Remodelling a nanobody interface on the flagellar protein FlhE

A binder for this site on FlhE, a flagellar protein from Enterobacterales, faced two kinds of surface at once. Strand residues Y107, V109 and Y111 and loop residue V43 offered nonpolar and aromatic area, while K39, K77, R45 and R83 placed positive charges around it and E41 added a negative one. Side chains that suited one patch could be wrong for its neighbor a few residues away.

Target FlhE: MILPKLTAISLLLSPLLACAASGGGWNGYSVGGTLHMGKQELVSRPLQPNLPPHGRIHRIAWQITLLRPQPAGLKIKLCSQQRCLPLSSLSGRLEVHNTFLARGPFYFVYYVGTPGRLSNPMTVVKNELSITYKFE

Starting nanobody: QVQLQESGGGLVQSGGSLRLSCAASRNTVKFVAMGWYRQAPGNQRELVASIWGSDDINYVDSVKGRFTISRDIAENTVYLQMNSLNPEDTAVYYCKGIALAGSETYYYWGKGTQVTVSS

A model of the two together, with the target as the first chain:
């Protein structure tokens, strides 16, 4: 049986415990809304933790769930404070050292440059965000 | 209550310039973004330019290189410098502000200012 060896290997990777003691993380999600027209901006409801952390962002991870396939030319950005970060995909992770304060609030902005009514409206069922931060 | 008020519209000859301004009636609401929309007769209102925070700017293609958006965050004011105007720019121009409070997003609209470009 190989199962005991797999359990021991997982425990031996504990060098990451020291990194966890120097920061933290939070996550959240919101409904995003529906974009009916091109040349319009769709803004998600803001996300922020219940207890604001004292720290600067280290990593983000995001997952955006659409009702239908994404429209061609969809532009996505994640904004907080006075800054925005363009996102190249519906899901991913980035190391974003010192770009934002970890406390947020954060929100997603969606834009499609196609003029006029979209033949298939874009509905953002959910925007999910995970933040990892380090203590200052 | 906060209201947005546009100014600077008017009649101008093709090739001319106008500068639009939009100010909030009070500084009690902080906008995370401001922008300009326009509506020509028979059309739907559409984005012209937006500014998010201090320097994240988006222009629709038809105005790139001719229009410049800027804002004064402290004064809750947004500007649109419109150069090289042509008759297709004729529309009512509306100011928009976006604010966050708690877990909600709030939109504010001005009443609009007419821009007319004669050929």
């Amino acid at each position: 049986m190989i199962l005991p060896k797999l359990t021991a290997i997982s425990l031996l990777l504990s060098p990451l415990l020291a990194c966890a003691a120097s920061g933290g993380g939070w996550n959240g999600y919101s409904v995003g809304g529906t974009l009916h027209m091109g040349k319009q901006e769709l803004v998600s409801r803001p996300l922020q933790p219940n207890l604001p952390p004292h720290g600067r962002i280290h990593r983000i991870a995001w997952q955006i769930t659409l009702l239908r396939p994404q429209p061609a030319g969809l532009k996505i950005k994640l904004c907080s404070q006075q800054r925005c970060l363009p996102l190249s995909s519906l899901s991913g992770r980035l190391e974003v050292h010192n770009t934002f304060l970890a406390r947020g609030p954060f929100y997603f902005v969606y834009y499609v440059g196609t003029p006029g009514r979209l033949s298939n409206p874009m509905t953002v069922v959910k925007n999910e965000l995970s933040i990892t931060y380090k203590f200052e | 209550q906060v209201q947005l008020q546009e100014s600077g519209g008017g009649l101008v000859q093709s090739g001319g310039s106008l500068r639009l301004s939009c100010a909030a009636s009070r500084n009690t609401v902080k906008f995370v973004a401001m922008g300009w929309y326009r509506q020509a007769p028979g059309n739907q209102r559409e984005l012209v330019a937006s500014i998010w925070g201090s320097d994240d700017i988006n222009y629709v293609d038809s105005v790139k290189g001719r229009f410049t958006i800027s804002r004064d965050i402290a004064e809750n004011t947004v500007y649109l410098q419109m150069n090289s105007l042509n008759p297709e720019d004729t529309a009512v121009y509306y100011c928009k502000g976006i604010a966050l409070a708690g877990s909600e997003t709030y939109y504010y609209w001005g009443k609009g200012t007419q821009v007319t470009v004669s050929s």

Residues are numbered sequentially along each chain, not by an antibody scheme. In the starting design, W52 in CDR2 packed across the target's E41, V43, K77, Y107 and V109. D56, also in CDR2, formed a salt bridge with K77, and E104 in CDR3 formed one with R45. Framework residues R45 and L47 bonded through their backbones to the target's Q40 and K39. Structures were modelled, and the direction of every change in binding was computed, not confirmed by experiment. Each mutant was compared with the baseline, the best design up to that point.

1. The first mutant carried S103->R in CDR3, and its predicted binding was reduced. In the baseline, S103 sat near the target's R45 and P46 without firm contact. The model could not place the arginine reliably. A likely reason is charge: the new side chain was positive, like the target's R45 nearby. The starting design remained the baseline.

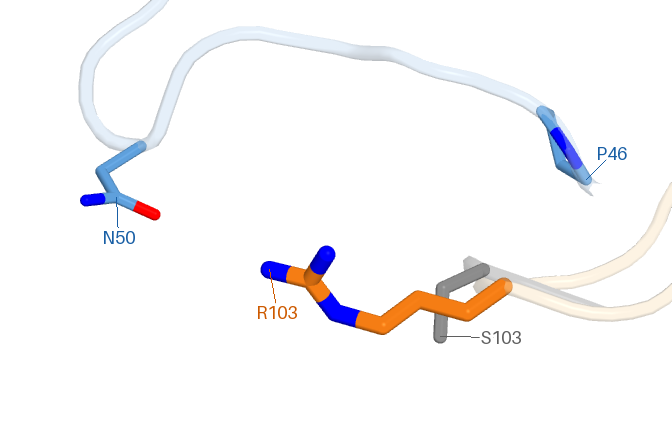
Close-up of S103->R, with the old side chain in gray, the new one in orange and target residues P46 and N50 in blue. Throughout, dashed lines are the polar contacts of just the one model drawn; the text counts only contacts that most of the models share.

2. T105->V, also in CDR3, strongly outperformed the baseline in silico. T105 had only grazed the target's V43, S44, R45 and P46, whereas V105 packed against V43. Elsewhere, the binder's E46 gained a salt bridge with the target's K39. Valine is less polar than threonine, which probably suited the nonpolar V43 better. With only one mutation made, the gain belonged to this position, and the mutant became the baseline.

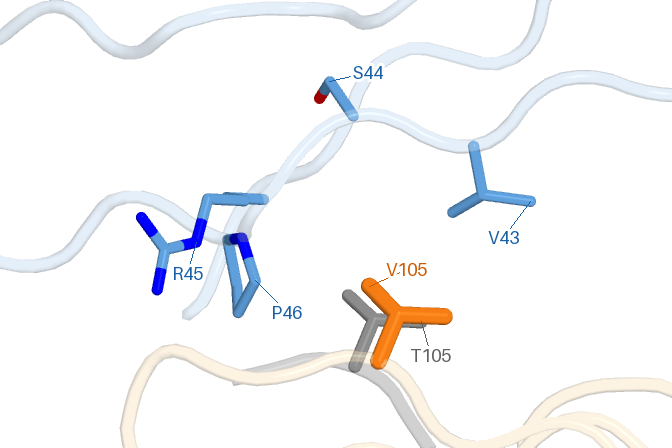
Close-up of T105->V with target residues V43, S44, R45 and P46.

3. W52->F/I98->V changed one residue in CDR2 and one in CDR3, and the predicted effect was positive. F52 gave up the hydrogen bond W52 had made to the target's E41, but kept its packing on E41, V43, K77, Y107 and V109 and added C84. V98 packed on V43, which I98 had only approached. The side chains of the binder's Y37 and Y107 gained hydrogen bonds to the backbone of E41 and V43, respectively. The smaller aromatic ring may have fitted the patch better, but the two mutations were not separated. Both were carried forward in the new baseline.

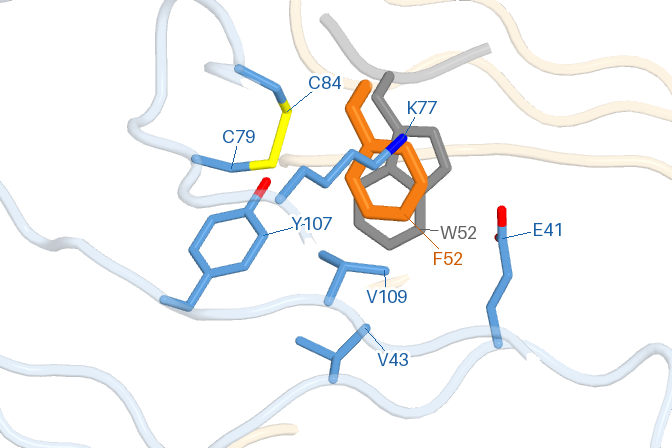
Close-up of W52->F with target residues E41, V43, K77, C79, C84, Y107 and V109.

4. F52->L/G53->D/L100->I/V105->A was predicted to be strongly deleterious. In the baseline, F52 covered the broad patch from E41 to V109, L100 packed on the target's P46, P105 and Y107, and V105 packed on V43; G53 lay loosely beside Q81 and Q82. None of the four replacements could be placed with confidence. Losing the aromatic ring at 52 and shrinking the side chain at 105 may both have cost nonpolar contact, though the blame cannot be divided. The baseline stood.

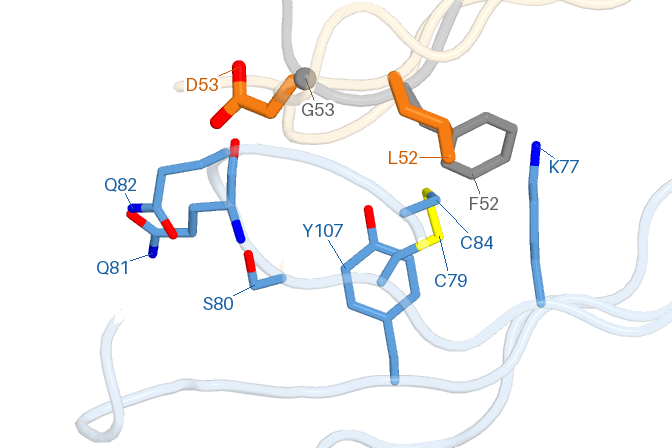
Close-up of F52->L and G53->D, the mutant laid onto the earlier design's pose, with target residues K77, C79, S80, Q81, Q82, C84 and Y107.

5. F52->V/S103->Y/V105->L was far less likely to bind, by the model. F52 and V105 had held the same nonpolar contacts as before, and S103 still sat loosely by the target's R45 and P46. The model gave no dependable position for any of the new side chains. Valine has no aromatic ring and is smaller than phenylalanine, so poorer cover of the patch is a plausible cause, but the other two mutations could have contributed. The baseline was unchanged.

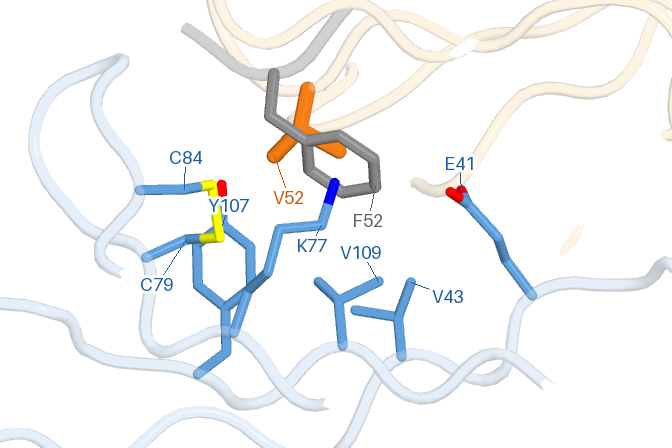
Close-up of F52->V with target residues E41, V43, K77, C79, C84, Y107 and V109.

6. A33->S/S54->D/E104->D touched all three CDRs, and predicted binding was improved. Residue 33 in CDR1 had no lasting contact with the target before or after, and residue 54 in CDR2 stayed only lightly against Q82. In CDR3, D104 kept the salt bridge E104 had made with the target's R45, as expected when one acid replaces another. The backbone of S103 gained a hydrogen bond to R45, while the side chain of Q44 lost one to the backbone of G38. These contacts do not show which mutation helped. All three entered the baseline.

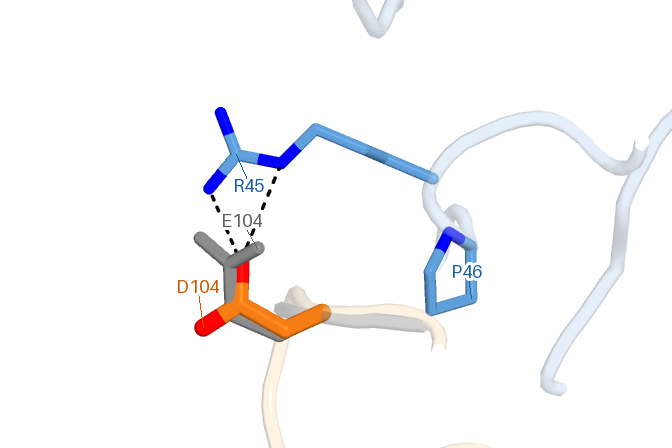
Close-up of E104->D with target residues R45 and P46.

7. D54->S/D56->K, both in CDR2, sharply reduced predicted binding. S54 stayed lightly against the target's Q82, as D54 had. The larger change was at 56, where D56 had formed a salt bridge with K77 and packed on C84; K56 packed on R83 and C84 instead. F52 also lost its packing on V43. Putting a positive side chain among the target's K77 and R83 probably swapped attraction for repulsion, although D54->S may have added to the loss. The baseline was kept.

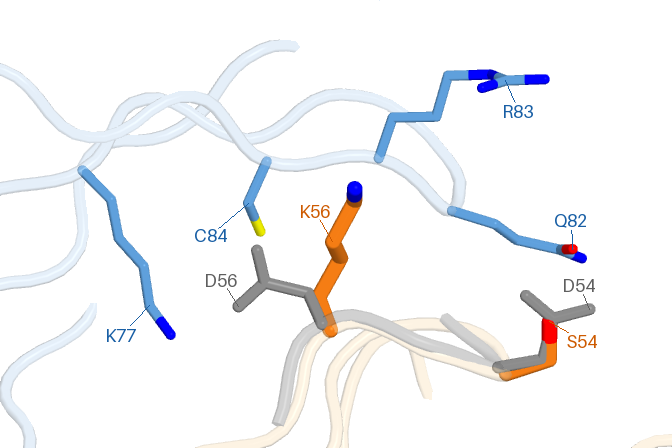
Close-up of D56->K and D54->S with target residues K77, Q82, R83 and C84.

8. Y107->N in CDR3 left predicted binding about unchanged. The side chain of Y107 had hydrogen-bonded to the backbone of the target's V43, while N107 made no lasting contact. The backbone bond from S103 to R45 also disappeared, and V105 gained packing on R45. Two contacts were lost and one gained without a clear penalty, so the tyrosine's bond may contribute little; the contacts do not settle it. Y107 stayed in the baseline.

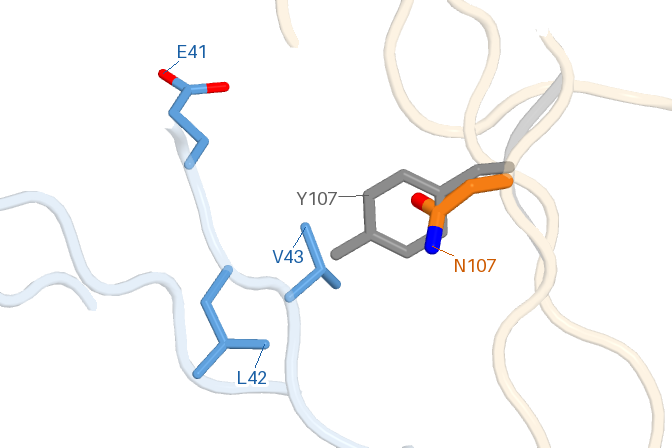
Close-up of Y107->N with target residues E41, L42 and V43.

9. T28->D/M34->R/A99->R/S103->R spanned CDR1 and CDR3 and was predicted to be beneficial. Positions 28, 34 and 99 had no steady contact with the target before or after. S103 had bonded to the target's R45 through both its backbone and its side chain; R103 lay only loosely near R45 and P46. Elsewhere, Q44 regained its side-chain bond to the backbone of G38, and D54 gained packing on Q82 and a backbone-to-backbone bond with it. The contacts at the mutated positions do not explain the gain, and S103->R alone had lowered the prediction in the starting design. All four mutations joined the baseline.

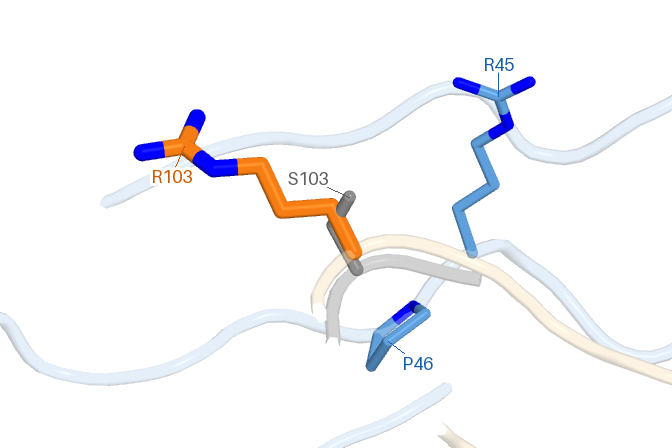
Close-up of S103->R with target residues R45 and P46.

10. S50->R/F52->K/D55->S, all in CDR2, underperformed the baseline in silico by a wide margin. S50 had hydrogen-bonded to the target's E41, F52 had filled the nonpolar patch, and D55 had formed a salt bridge with R83. None of the replacements settled into a trustworthy position. Lysine at 52 probably suited the site poorly, since it replaced an aromatic ring with a positive charge near K77, but the three effects cannot be separated. The baseline did not change.

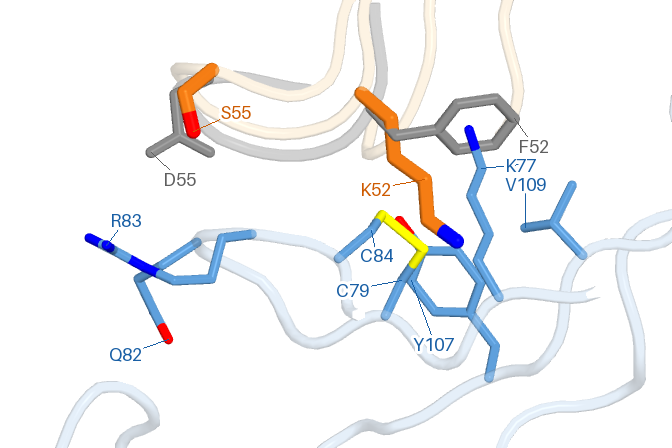
Close-up of F52->K and D55->S, the mutant laid onto the earlier design's pose, with target residues K77, C79, Q82, R83, C84, Y107 and V109.

11. S50->P/D54->E/V105->L had a strongly negative predicted effect. P50 packed on the target's E41 but lost the hydrogen bond S50 had made there. E54 only brushed Q82, without D54's packing or backbone bond, and L105 kept V43 but lost R45. F52 shifted as well, losing E41, V43 and K77 and gaining C79. Proline's side chain cannot hydrogen-bond, which accounts for one loss; the rest remain shared among the mutations. The baseline held.

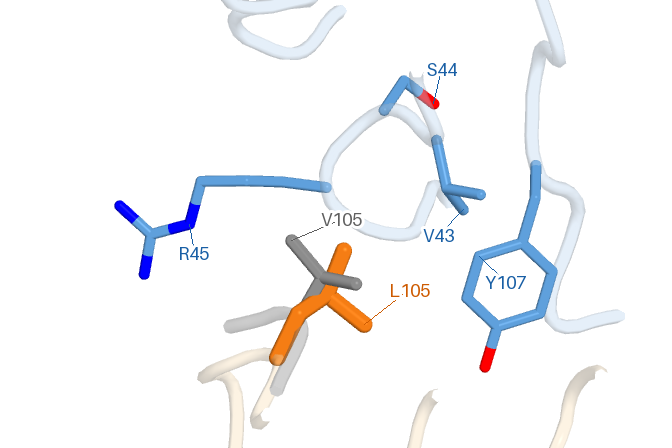
Close-up of V105->L with target residues V43, S44, R45 and Y107.

12. D104->L in CDR3 was predicted to be neutral. D104 had formed a salt bridge with the target's R45; uncharged L104 could not, and only skimmed R45 and P46. With a single mutation and little change in the prediction, this salt bridge probably adds little to modelled binding. D104 was retained in the baseline.

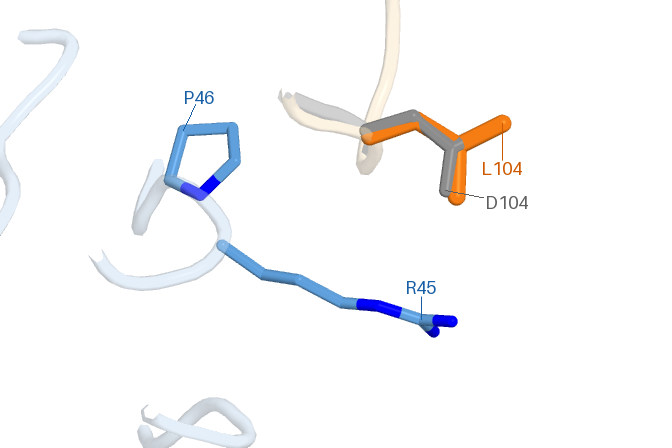
Close-up of D104->L with target residues R45 and P46.

13. G53->L/D54->T/L100->V was much less likely to bind, by the model. G53 had lain lightly against the target's Q81, Q82 and Y107, and L53 made no steady contact. T54 packed on Q82 and R83 but lost D54's backbone bond. V100 kept P46 and lost P105 and Y107, plausibly because valine is smaller than leucine. Around them, F52 and D56 lost packing on K77 and D55 lost its salt bridge with R83, while N58 gained a hydrogen bond to E41. No single mutation can be blamed, and the baseline remained.

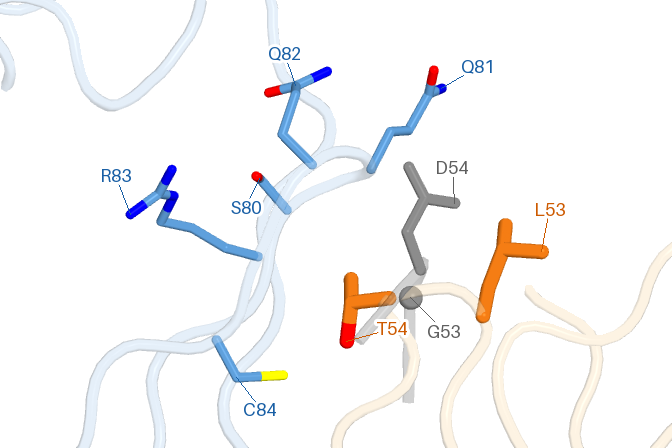
Close-up of D54->T and G53->L with target residues S80, Q81, Q82, R83 and C84.

14. D55->N/G102->S barely moved predicted binding. D55 in CDR2 had formed a salt bridge with the target's R83; N55, which carries no charge, rested lightly near Q82. Residue 102 in CDR3 stayed loosely beside P46. D56 lost packing on K77, and N58 lost its hydrogen bond to K77. These losses may matter little, or G102->S may have offset them. Neither mutation was adopted.

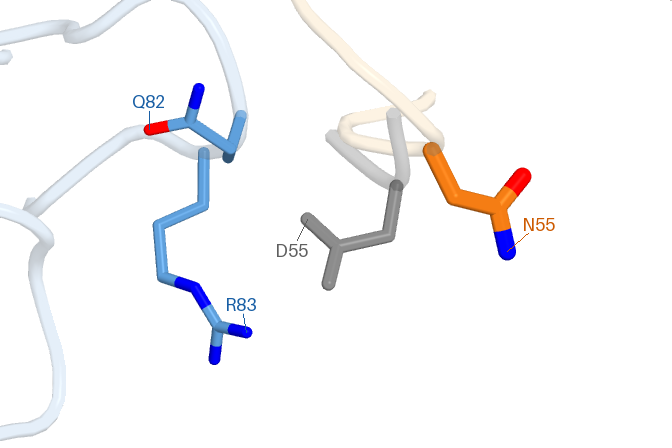
Close-up of D55->N with target residues Q82 and R83.

15. K96->D/Y107->W, both in CDR3, greatly reduced predicted binding. The side chain of K96 had hydrogen-bonded to the backbone of the target's E41, and Y107 had bonded to the backbone of V43 and packed on it. Neither new side chain had a reliable modelled position. Aspartate probably clashed in charge with the acidic E41; the bulkier tryptophan may also have hurt. Because Y107->N had been neutral, losing the tyrosine's bond alone seems an unlikely cause. The baseline was not replaced.

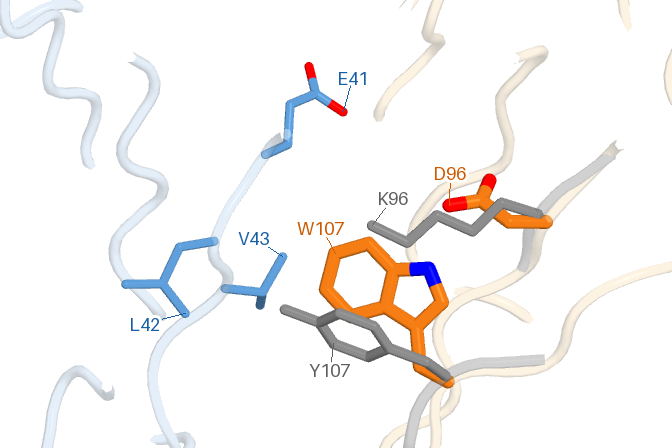
Close-up of Y107->W and K96->D, the mutant laid onto the earlier design's pose, with target residues E41, L42 and V43.

The best design overall was therefore the mutant from paragraph 9, which was predicted to bind far better than the starting nanobody.

Final nanobody: QVQLQESGGGLVQSGGSLRLSCAASRNDVKFVSRGWYRQAPGNQRELVASIFGDDDINYVDSVKGRFTISRDIAENTVYLQMNSLNPEDTAVYYCKGVRLAGRDVYYYWGKGTQVTVSS

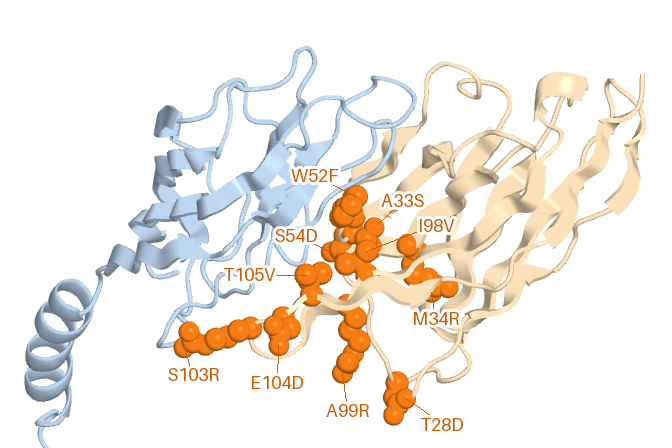
The whole final complex, with the target in pale blue, the binder in pale orange and the side chains that differ from the start as orange spheres.

For this target, the predictions favored a nonpolar center with acids placed beside the positive charges. Position 52 called for an aromatic side chain: phenylalanine came in with a gain, while leucine, valine and lysine appeared only in mutants that fell sharply. Position 105 favored valine against the target's V43, the clearest single lesson; alanine and leucine there occurred only in losing combinations. Leucine at 100 covered P46, P105 and Y107, and its smaller or reshaped replacements also came in losing groups.

Among polar positions, the predictions favored aspartate at 56 facing K77, serine at 50 bonding to E41, and lysine at 96 reaching the backbone of E41. Aspartate at 54, beside Q82, was also favored, though less certainly. Each of these rests on combined mutations. Not every salt bridge mattered equally: losing the one from 104 to R45 changed little, and the one from 55 to R83 also seemed dispensable. Position 107 tolerated asparagine, but tryptophan there is doubtful. Arginine at 103 hurt alone in the starting design yet was accepted in a beneficial group, so its value depends on context. The main things to avoid are a positive charge at 52 or 56, and the loss of the aromatic ring at 52.